Engineer: The target is a bacterial transcriptional repressor: MNRTHEAQWILDILTDRGQKITTPRQAMAQIIATRTGVFSPNEIIEDATGMDRVTVYRILDLFELLDIIHPVLTHHGEKHYEVHGTAHHHHIVCTGCEKTSCIDCTEKRKKAKGFTQLHHSVVFTGLCEHCSRI

The starting binder is a nanobody, numbered sequentially along its chain: QVQLVESGGGLVQAGASLRLSCAASGSISVSRAFFMGWYRQAPGKQRELVAAIFTSWGEINYADSVKGRFTISRDRAKNMVYLQMNSLKPEDTAVYYCNFDVLVNGRVIESWGQGTQVTVSS

Predicted complex (target, then binder):
């Protein structure tokens, strides 16, 4: 399957916002577009073979500023991100090993007086089954 | 437009020191940049990172070849970024470029200076 199609929406955002489509940015778009949960910069660096750490961090900053990704929590001094516009759900993070999971959102509130475009983000923390056995 | 001007390059003997300066002007402030870095390019080679400040990450990064010899810093009041280069080697010979990422009106703009030549003779 050609992952370039999965990343096209990111490339469109870059172009619409006056950003150049460089080889590193295209590679990062492909890596980011397939993410469905919470991820850290180190996980992205591991996937971005042949790209130095500085380049990855610069592109993550760019993608955050363009609202392609957004921070959901900071753990051990490192931001963790989610791709913007994924299906709405909550996140849970293990405080022992940093394993992450998604939990379906049960919030039904769609209105607040005087506001439109309501959004919420919830992150639970806890211990996964493995870390709890210790 | 963002304008970056490098200065402080020159011809020196191996073992000497130089201090490069990068002056930012126009609508750009060192306080608002997300990335402030120095790159260098030797003839026939690709441009490589030398040192960088990431303000969003609070991190300073150095190429392995310059660790312990070079120090990057900034002066928010003077709108300047510096590269202190000590114990210079012939291998440090290159054009040195200052490079910023800044947010202007909802766009991220990457700006480069014109470069300053550093030549280290043996």
């Amino acid at each position: 399957m050609n992952r370039t199609h999965e990343a096209q929406w990111i490339l469109d955002i870059l172009t619409d916002r006056g950003q150049k489509i460089t080889t590193p940015r295209q590679a990062m778009a492909q890596i980011i577009a397939t993410r469905t949960g919470v991820f850290s910069p180190n996980e992205i660096i591991e996937d971005a073979t042949g790209m130095d750490r500085v380049t990855v961090y610069r592109i993550l900053d760019l993608f955050e500023l363009l609202d392609i990704i957004h921070p959901v929590l900071t753990h051990h001094g490192e931001k963790h991100y989610e791709v913007h516009g994924t299906a709405h759900h909550h996140h849970i993070v293990c405080t022992g090993c940093e394993k992450t999971s998604c939990i379906d959102c049960t919030e039904k509130r769609k209105k607040a007086k005087g506001f439109t475009q309501l959004h919420h983000s919830v992150v639970f923390t806890g211990l996964c089954e493995h870390c709890s056995r210790i | 437009q963002v304008q970056l001007v490098e200065s402080g390059g020159g011809l020196v003997q191996a073992g000497a020191s130089l201090r490069l300066s990068c002056a930012a002007s126009g609508s750009i402030s060192v306080s608002r940049a997300f990335f402030m870095g120095w790159y260098r390019q030797a003839p026939g080679k690709q441009r490589e990172l030398v040192a960088a400040i990431f303000t969003s990450w609070g991190e300073i990064n150095y190429a392995d070849s310059v660790k312990g010899r070079f120090t990057i810093s900034r002066d928010r009041a003077k709108n300047m970024v510096y590269l202190q280069m000590n114990s210079l080697k012939p291998e440090d010979t290159a054009v040195y470029y200052c490079n910023f990422d800044v947010l202007v009106n909802g766009r991220v703009i990457e700006s480069w200076g014109q470069g300053t030549q550093v030549t280290v003779s043996s």

Analyst: None of these binders has been made or tested, so all structures and binding effects are predictions.

Engineer: What is the expected outcome of changing binder Phe34 to Trp, Trp57 to Glu and Val108 to Tyr?

Analyst: Probably much weaker binding, with no reliable pose. Originally, Phe34 and Val108 rest against target Leu65, while Trp57 lies among target Pro41, Tyr57, Leu60, Lys79 and Tyr81 and hydrogen-bonds to Asp61. Glutamate could lose that packing and repel Asp61, though the other substitutions may contribute.

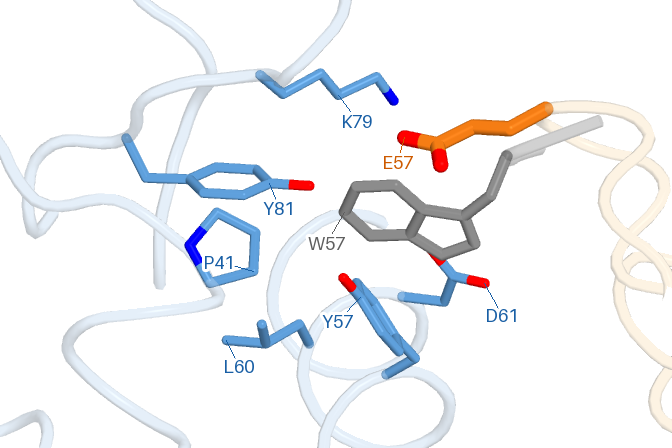
Binder Trp57 to Glu on the earlier pose, near target Tyr57 and Asp61, with the old side chain gray, the new orange and target residues blue. Each close-up shows one of several predicted models, with close polar atoms joined by dashes; the discussion ignores those that don't recur across predictions.

Engineer: What consequence do binder Phe34 to Ile, Phe35 to Gly and Arg107 to Ala have?

Analyst: Predicted binding becomes far weaker, and the pose is uncertain. Arg107 only grazes the target, but Phe35 covers target Val54 and Arg58, so glycine plausibly leaves a gap there.

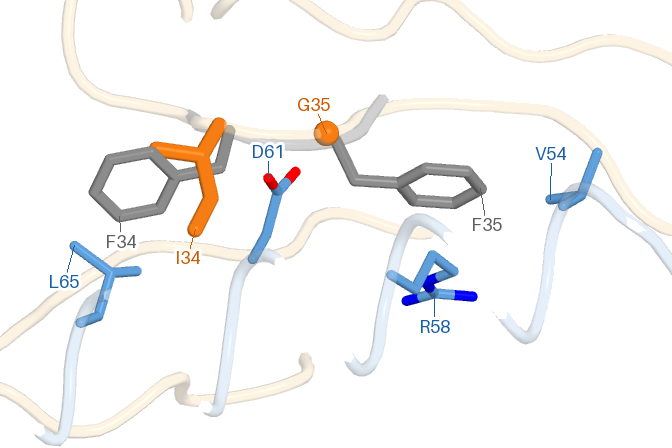
Binder Phe34 to Ile and Phe35 to Gly on the earlier pose, with target Val54, Arg58 and Leu65.

Engineer: Do binder Asn99 to Gln and Leu103 to Thr strengthen binding?

Analyst: No, modelled binding weakens, without a dependable pose. Asn99 hydrogen-bonds to target Arg58, and Leu103 brushes target Leu65. Glutamine keeps the amide, but its extra length may misplace it.

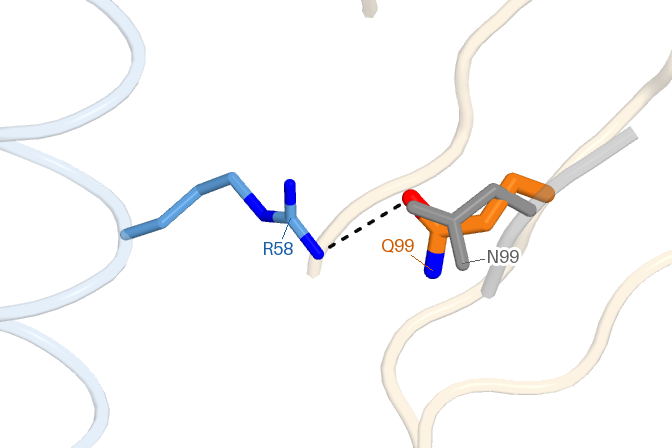
Binder Asn99 to Gln beside target Arg58.

Engineer: Is binding diminished with binder Phe35 to Tyr, Thr55 to Pro and Trp57 to Arg?

Analyst: No, it is predicted to improve, making this the current lead. Arg57 trades tryptophan's broad packing for a salt bridge to target Asp61 and a hydrogen bond to Tyr81, still touching target Tyr57. Binder Tyr35 keeps phenylalanine's contacts, and Pro55 makes no lasting ones. Binder Glu59 now engages target Tyr57, while binder Ser56 loses its bond to Asp61. The charge pairing may help, but it is not isolated.

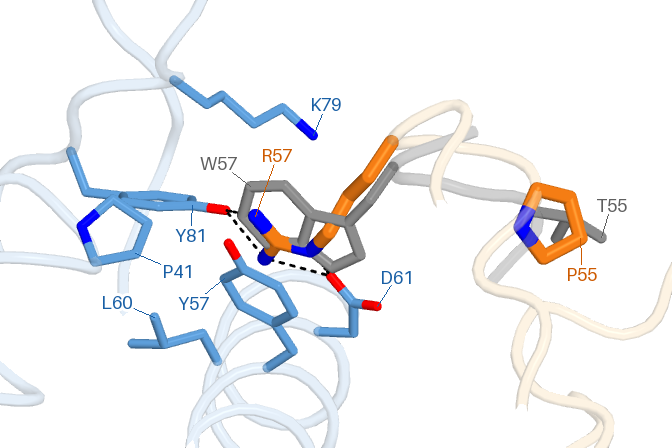
Binder Trp57 to Arg and Thr55 to Pro, with target Tyr57, Asp61 and Tyr81.

Engineer: Against the current lead, do binder Glu59 to Pro, Asn61 to Glu and Arg107 to Trp improve binding?

Analyst: No, computed binding declines. Glu61 still touches target Val54, and Trp107 lies against target Arg17 and Gly18. Pro59, however, loses both packing and a hydrogen bond with target Tyr57, a possible cause.

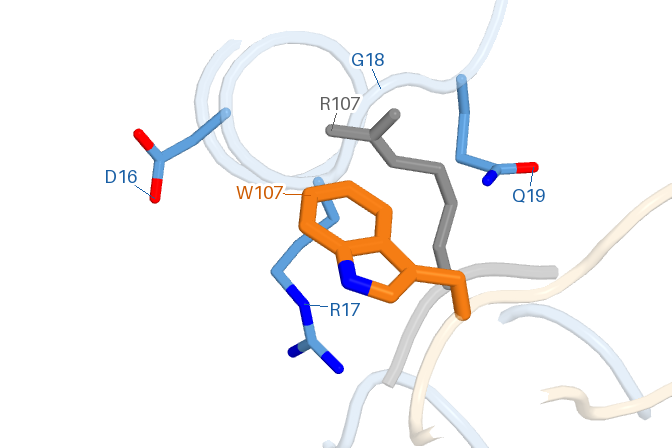
Binder Arg107 to Trp beside target Arg17 and Gly18.

Engineer: Is binding enhanced by binder Phe34 to Met, Phe54 to Leu and Arg57 to Met?

Analyst: No, the prediction is essentially unaltered, so the current lead stays. Met57 loses the salt bridge and hydrogen bond, and Leu54 no longer reaches target Arg58. New contacts may compensate, including a hydrogen bond from binder Ser56 to target Asp61 and a salt bridge from binder Glu59 to target Arg53.

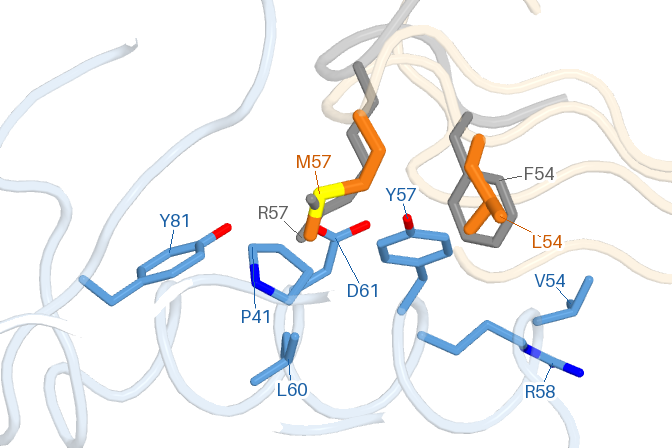
Binder Arg57 to Met and Phe54 to Leu, with target Tyr57, Arg58 and Asp61.

Engineer: What is expected from binder Tyr35 to Arg, Asn61 to Arg and Gly106 to Asn?

Analyst: Probably greatly diminished binding. The binder adopts a different pose, with Arg35 pairing with target Glu6 but sitting near positively charged Arg3. Repulsion from target Arg58, which Tyr35 covers, may disfavor the original arrangement.

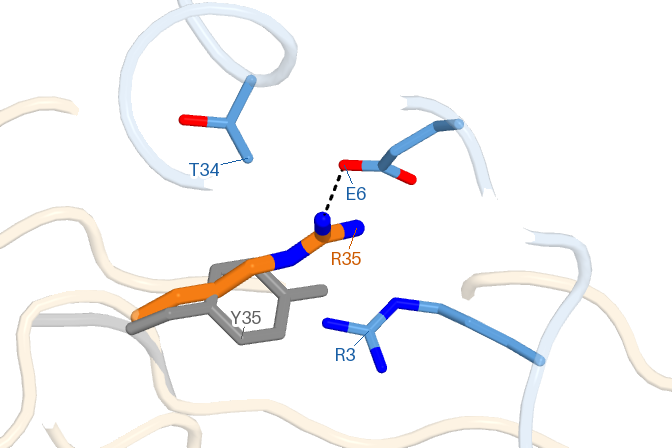
Binder Tyr35 to Arg, with the old binder laid onto the new pose near target Arg3 and Glu6.

Engineer: What follows from binder Tyr35 to Arg, Val108 to Ile and Glu110 to Ser?

Analyst: Predicted binding becomes far weaker, and no convincing pose emerges. Serine cannot keep Glu110's salt bridge to target Arg58, and Arg35 would put a positive charge beside that same arginine. Both plausibly hurt.

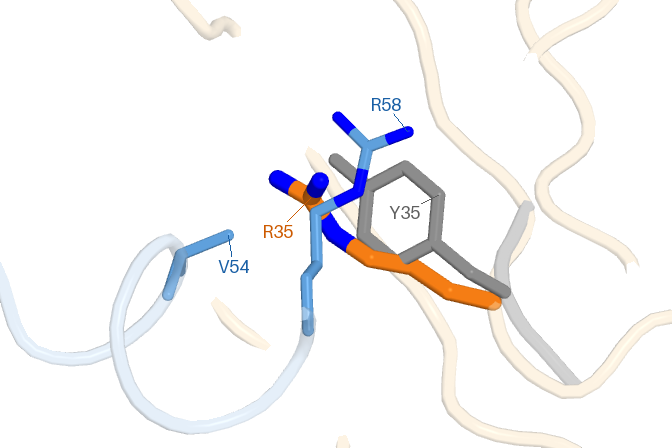
Binder Tyr35 to Arg on the earlier pose, with target Val54 and Arg58.

Engineer: Do binder Phe54 to Tyr, Asn99 to Arg and Asp101 to Leu strengthen binding?

Analyst: No, modelled binding falls sharply, leaving the pose unresolved. In the current lead, Asn99 and Asp101 hold target Arg58 through a hydrogen bond and a salt bridge. A like charge and a hydrocarbon are probably poor replacements.

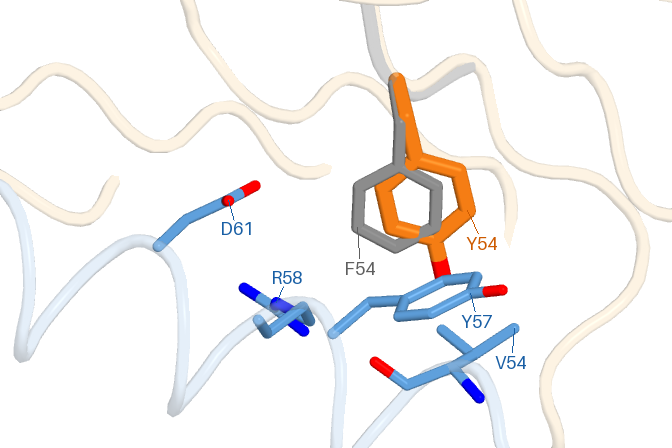
Binder Phe54 to Tyr on the earlier pose, with target Val54, Tyr57 and Arg58.

Engineer: Is binding diminished with binder Phe54 to Ile, Arg57 to Met and Asn99 to Trp?

Analyst: Yes, severely in the prediction, with no trustworthy pose. Met57 is tolerated in an earlier variant, which points toward tryptophan crowding target Arg58, or the loss of Phe54's ring against target Val54, Tyr57 and Arg58.

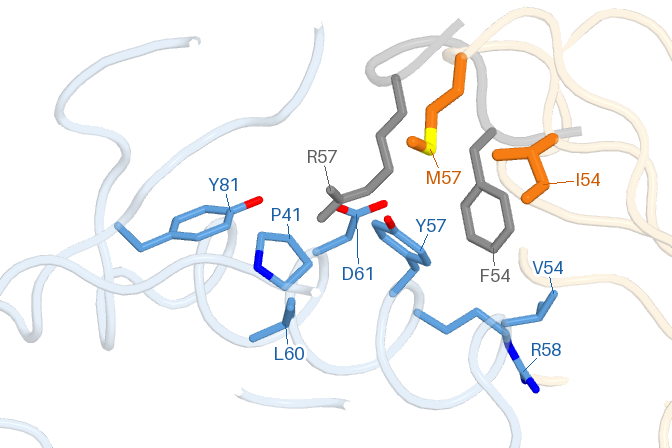
Binder Arg57 to Met and Phe54 to Ile, with target Val54, Tyr57 and Asp61.

Engineer: Compared with the current lead, do binder Ser31 to Glu and Glu59 to Ile improve binding?

Analyst: Yes, computed binding improves, and both carry forward. Position 31 has no stable contact before or after. Ile59 gives up the hydrogen bond to target Tyr57 but still lies against it. A nonpolar neighbor may suit that ring, though the contacts alone do not explain the gain.

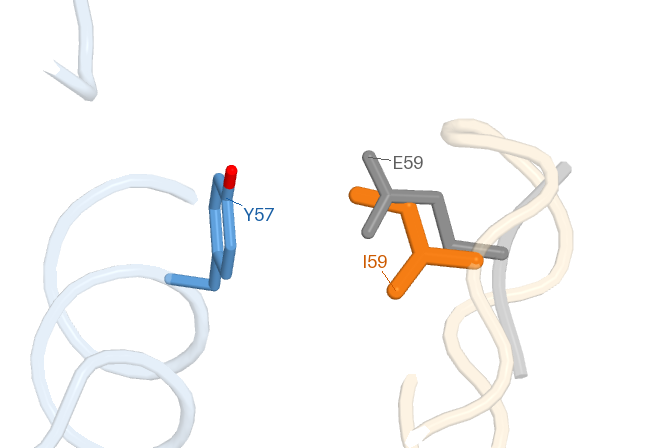
Binder Glu59 to Ile beside target Tyr57.

Engineer: Is binding enhanced by binder Arg57 to Gly, Gly106 to Asp and Arg107 to Asp?

Analyst: No, it is predicted to drop steeply, and the binder cannot be placed reliably. Glycine removes the side chain that engages target Tyr57, Asp61 and Tyr81. The aspartates might also disturb hydrogen bonds to target Arg17 and Gly18.

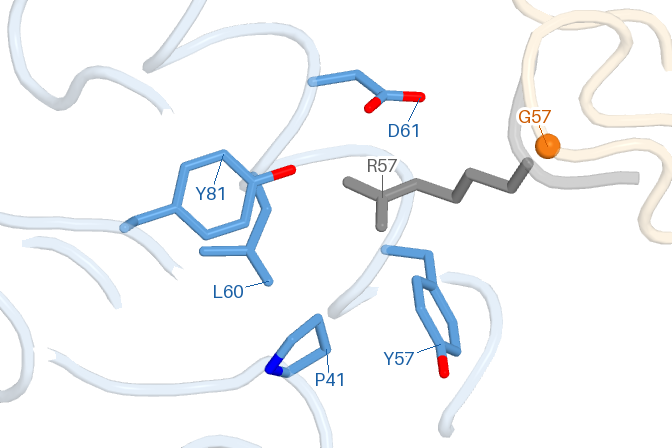
Binder Arg57 to Gly, with target Tyr57, Asp61 and Tyr81.

Engineer: What outcome is expected from binder Arg57 to Gln and Arg107 to Lys?

Analyst: Probably diminished binding. Gln57 hydrogen-bonds to target Asp61 and Tyr81 but, being neutral, forms no salt bridge. Lys107 touches target Gly18 without arginine's hydrogen bond to its backbone. Either loss could outweigh a new bond from binder Ser56 to target Lys79.

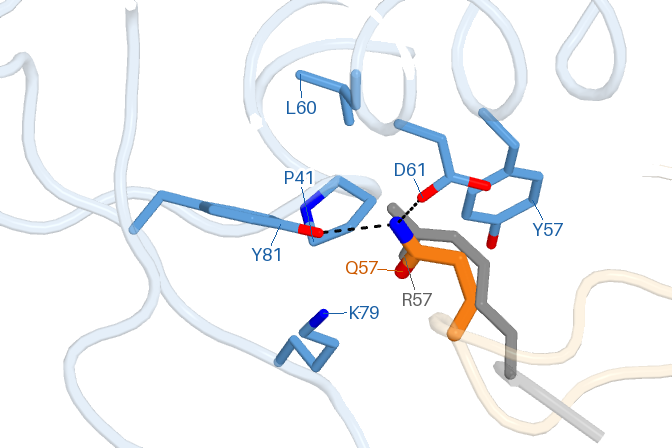
Binder Arg57 to Gln, with target Asp61, Lys79 and Tyr81.

Engineer: What effect do binder Arg57 to Trp, Asn61 to Ile and Arg107 to His have?

Analyst: Modelled binding becomes much weaker. Trp57 recovers its broad packing, Ile61 touches target Val54 and Tyr57, and His107 bonds to the backbone of target Arg17 instead of Gly18. Losing the salt bridge to target Asp61 may matter, but the contacts do not explain so large a drop.

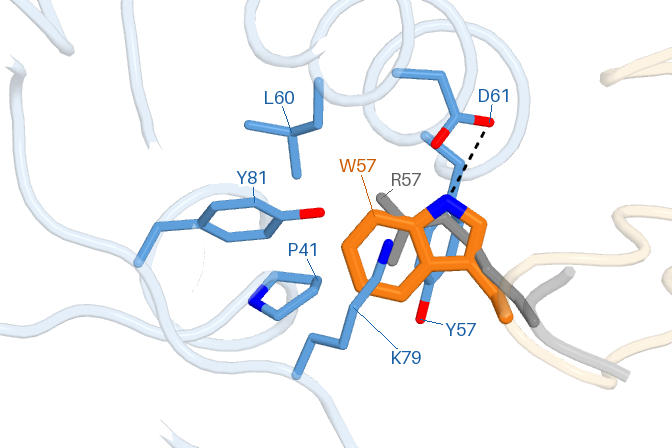
Binder Arg57 to Trp, with target Pro41, Tyr57 and Asp61.

Engineer: Do binder Arg32 to Asn, Gly106 to Asn and Arg107 to Glu strengthen binding?

Analyst: Yes, predicted binding strengthens, and this becomes the current lead. Asn106 keeps the backbone hydrogen bond to target Arg17, Glu107 loses contact with target Gly18, and position 32 still has no persistent partner. The contacts offer no explanation, though a less positive binder might suit this arginine-rich site.

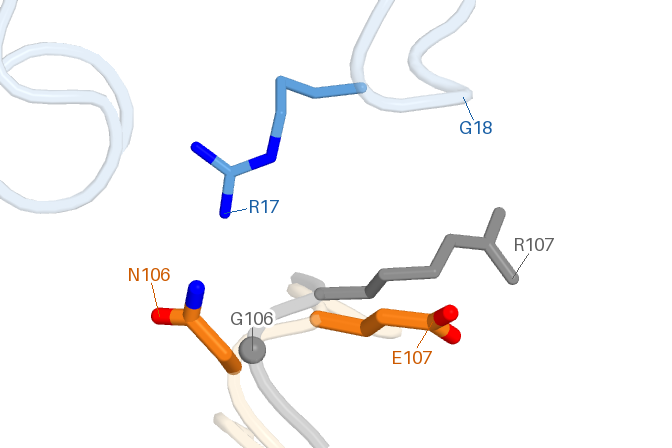
Binder Gly106 to Asn and Arg107 to Glu, with target Arg17 and Gly18.

Engineer: Is binding diminished with binder Asn61 to Tyr, Asp101 to Val and Val108 to Ile?

Analyst: Yes, computed binding is greatly diminished. Tyr61 still meets target Val54, and Ile108 extends its packing to target Gln19 and Leu66. However, Val101 loses the salt bridge to target Arg58, plausibly the main cost, and binder Phe34 no longer touches target Asp61.

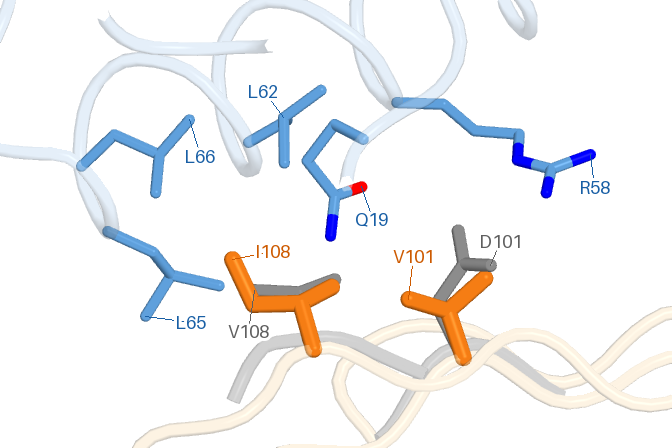
Binder Val108 to Ile and Asp101 to Val, with target Gln19, Arg58 and Leu66.

Engineer: Which design is best overall?

Analyst: The one combining binder Ser31 to Glu, Arg32 to Asn, Phe35 to Tyr, Thr55 to Pro, Trp57 to Arg, Glu59 to Ile, Gly106 to Asn and Arg107 to Glu. It has a confidently modelled interface and is predicted to bind far better than the start: QVQLVESGGGLVQAGASLRLSCAASGSISVENAFYMGWYRQAPGKQRELVAAIFPSRGIINYADSVKGRFTISRDRAKNMVYLQMNSLKPEDTAVYYCNFDVLVNNEVIESWGQGTQVTVSS

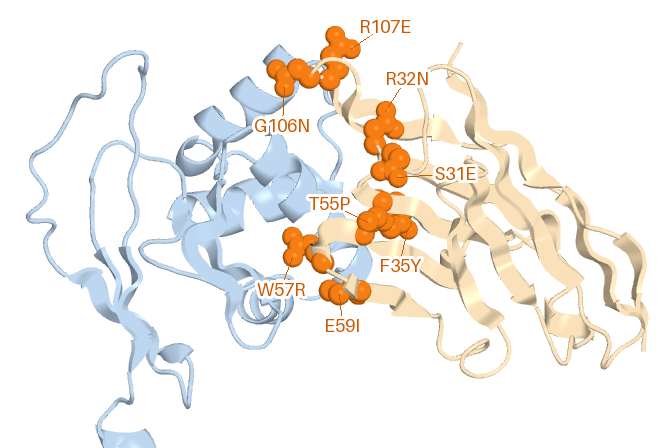
The final complex, with the target pale blue, the binder pale orange and side chains that differ from the start as orange spheres.

Engineer: What does this target want from a binder?

Analyst: The predictions favor surrounding target Arg58 with acids at binder positions 101 and 110 and hydrogen bonds from binder Tyr39 and Asn99. They favor binder rings at 35 and 54 over target Val54 and Arg58, isoleucine at 59 against target Tyr57, and nonpolar residues at 34 and 108 against target Leu65. The binder backbone at 106 and 108 holds target Arg17 and Gln19. Arginine at binder 57 appears to suit target Asp61, although methionine is tolerated in one combination.

Because the substitutions come in groups, each preference is an inference. The predictions argue against arginine or glycine at binder 35, larger residues at 99, glutamate or glycine at 57, and removing either acid that pairs with target Arg58, even when packing grows elsewhere.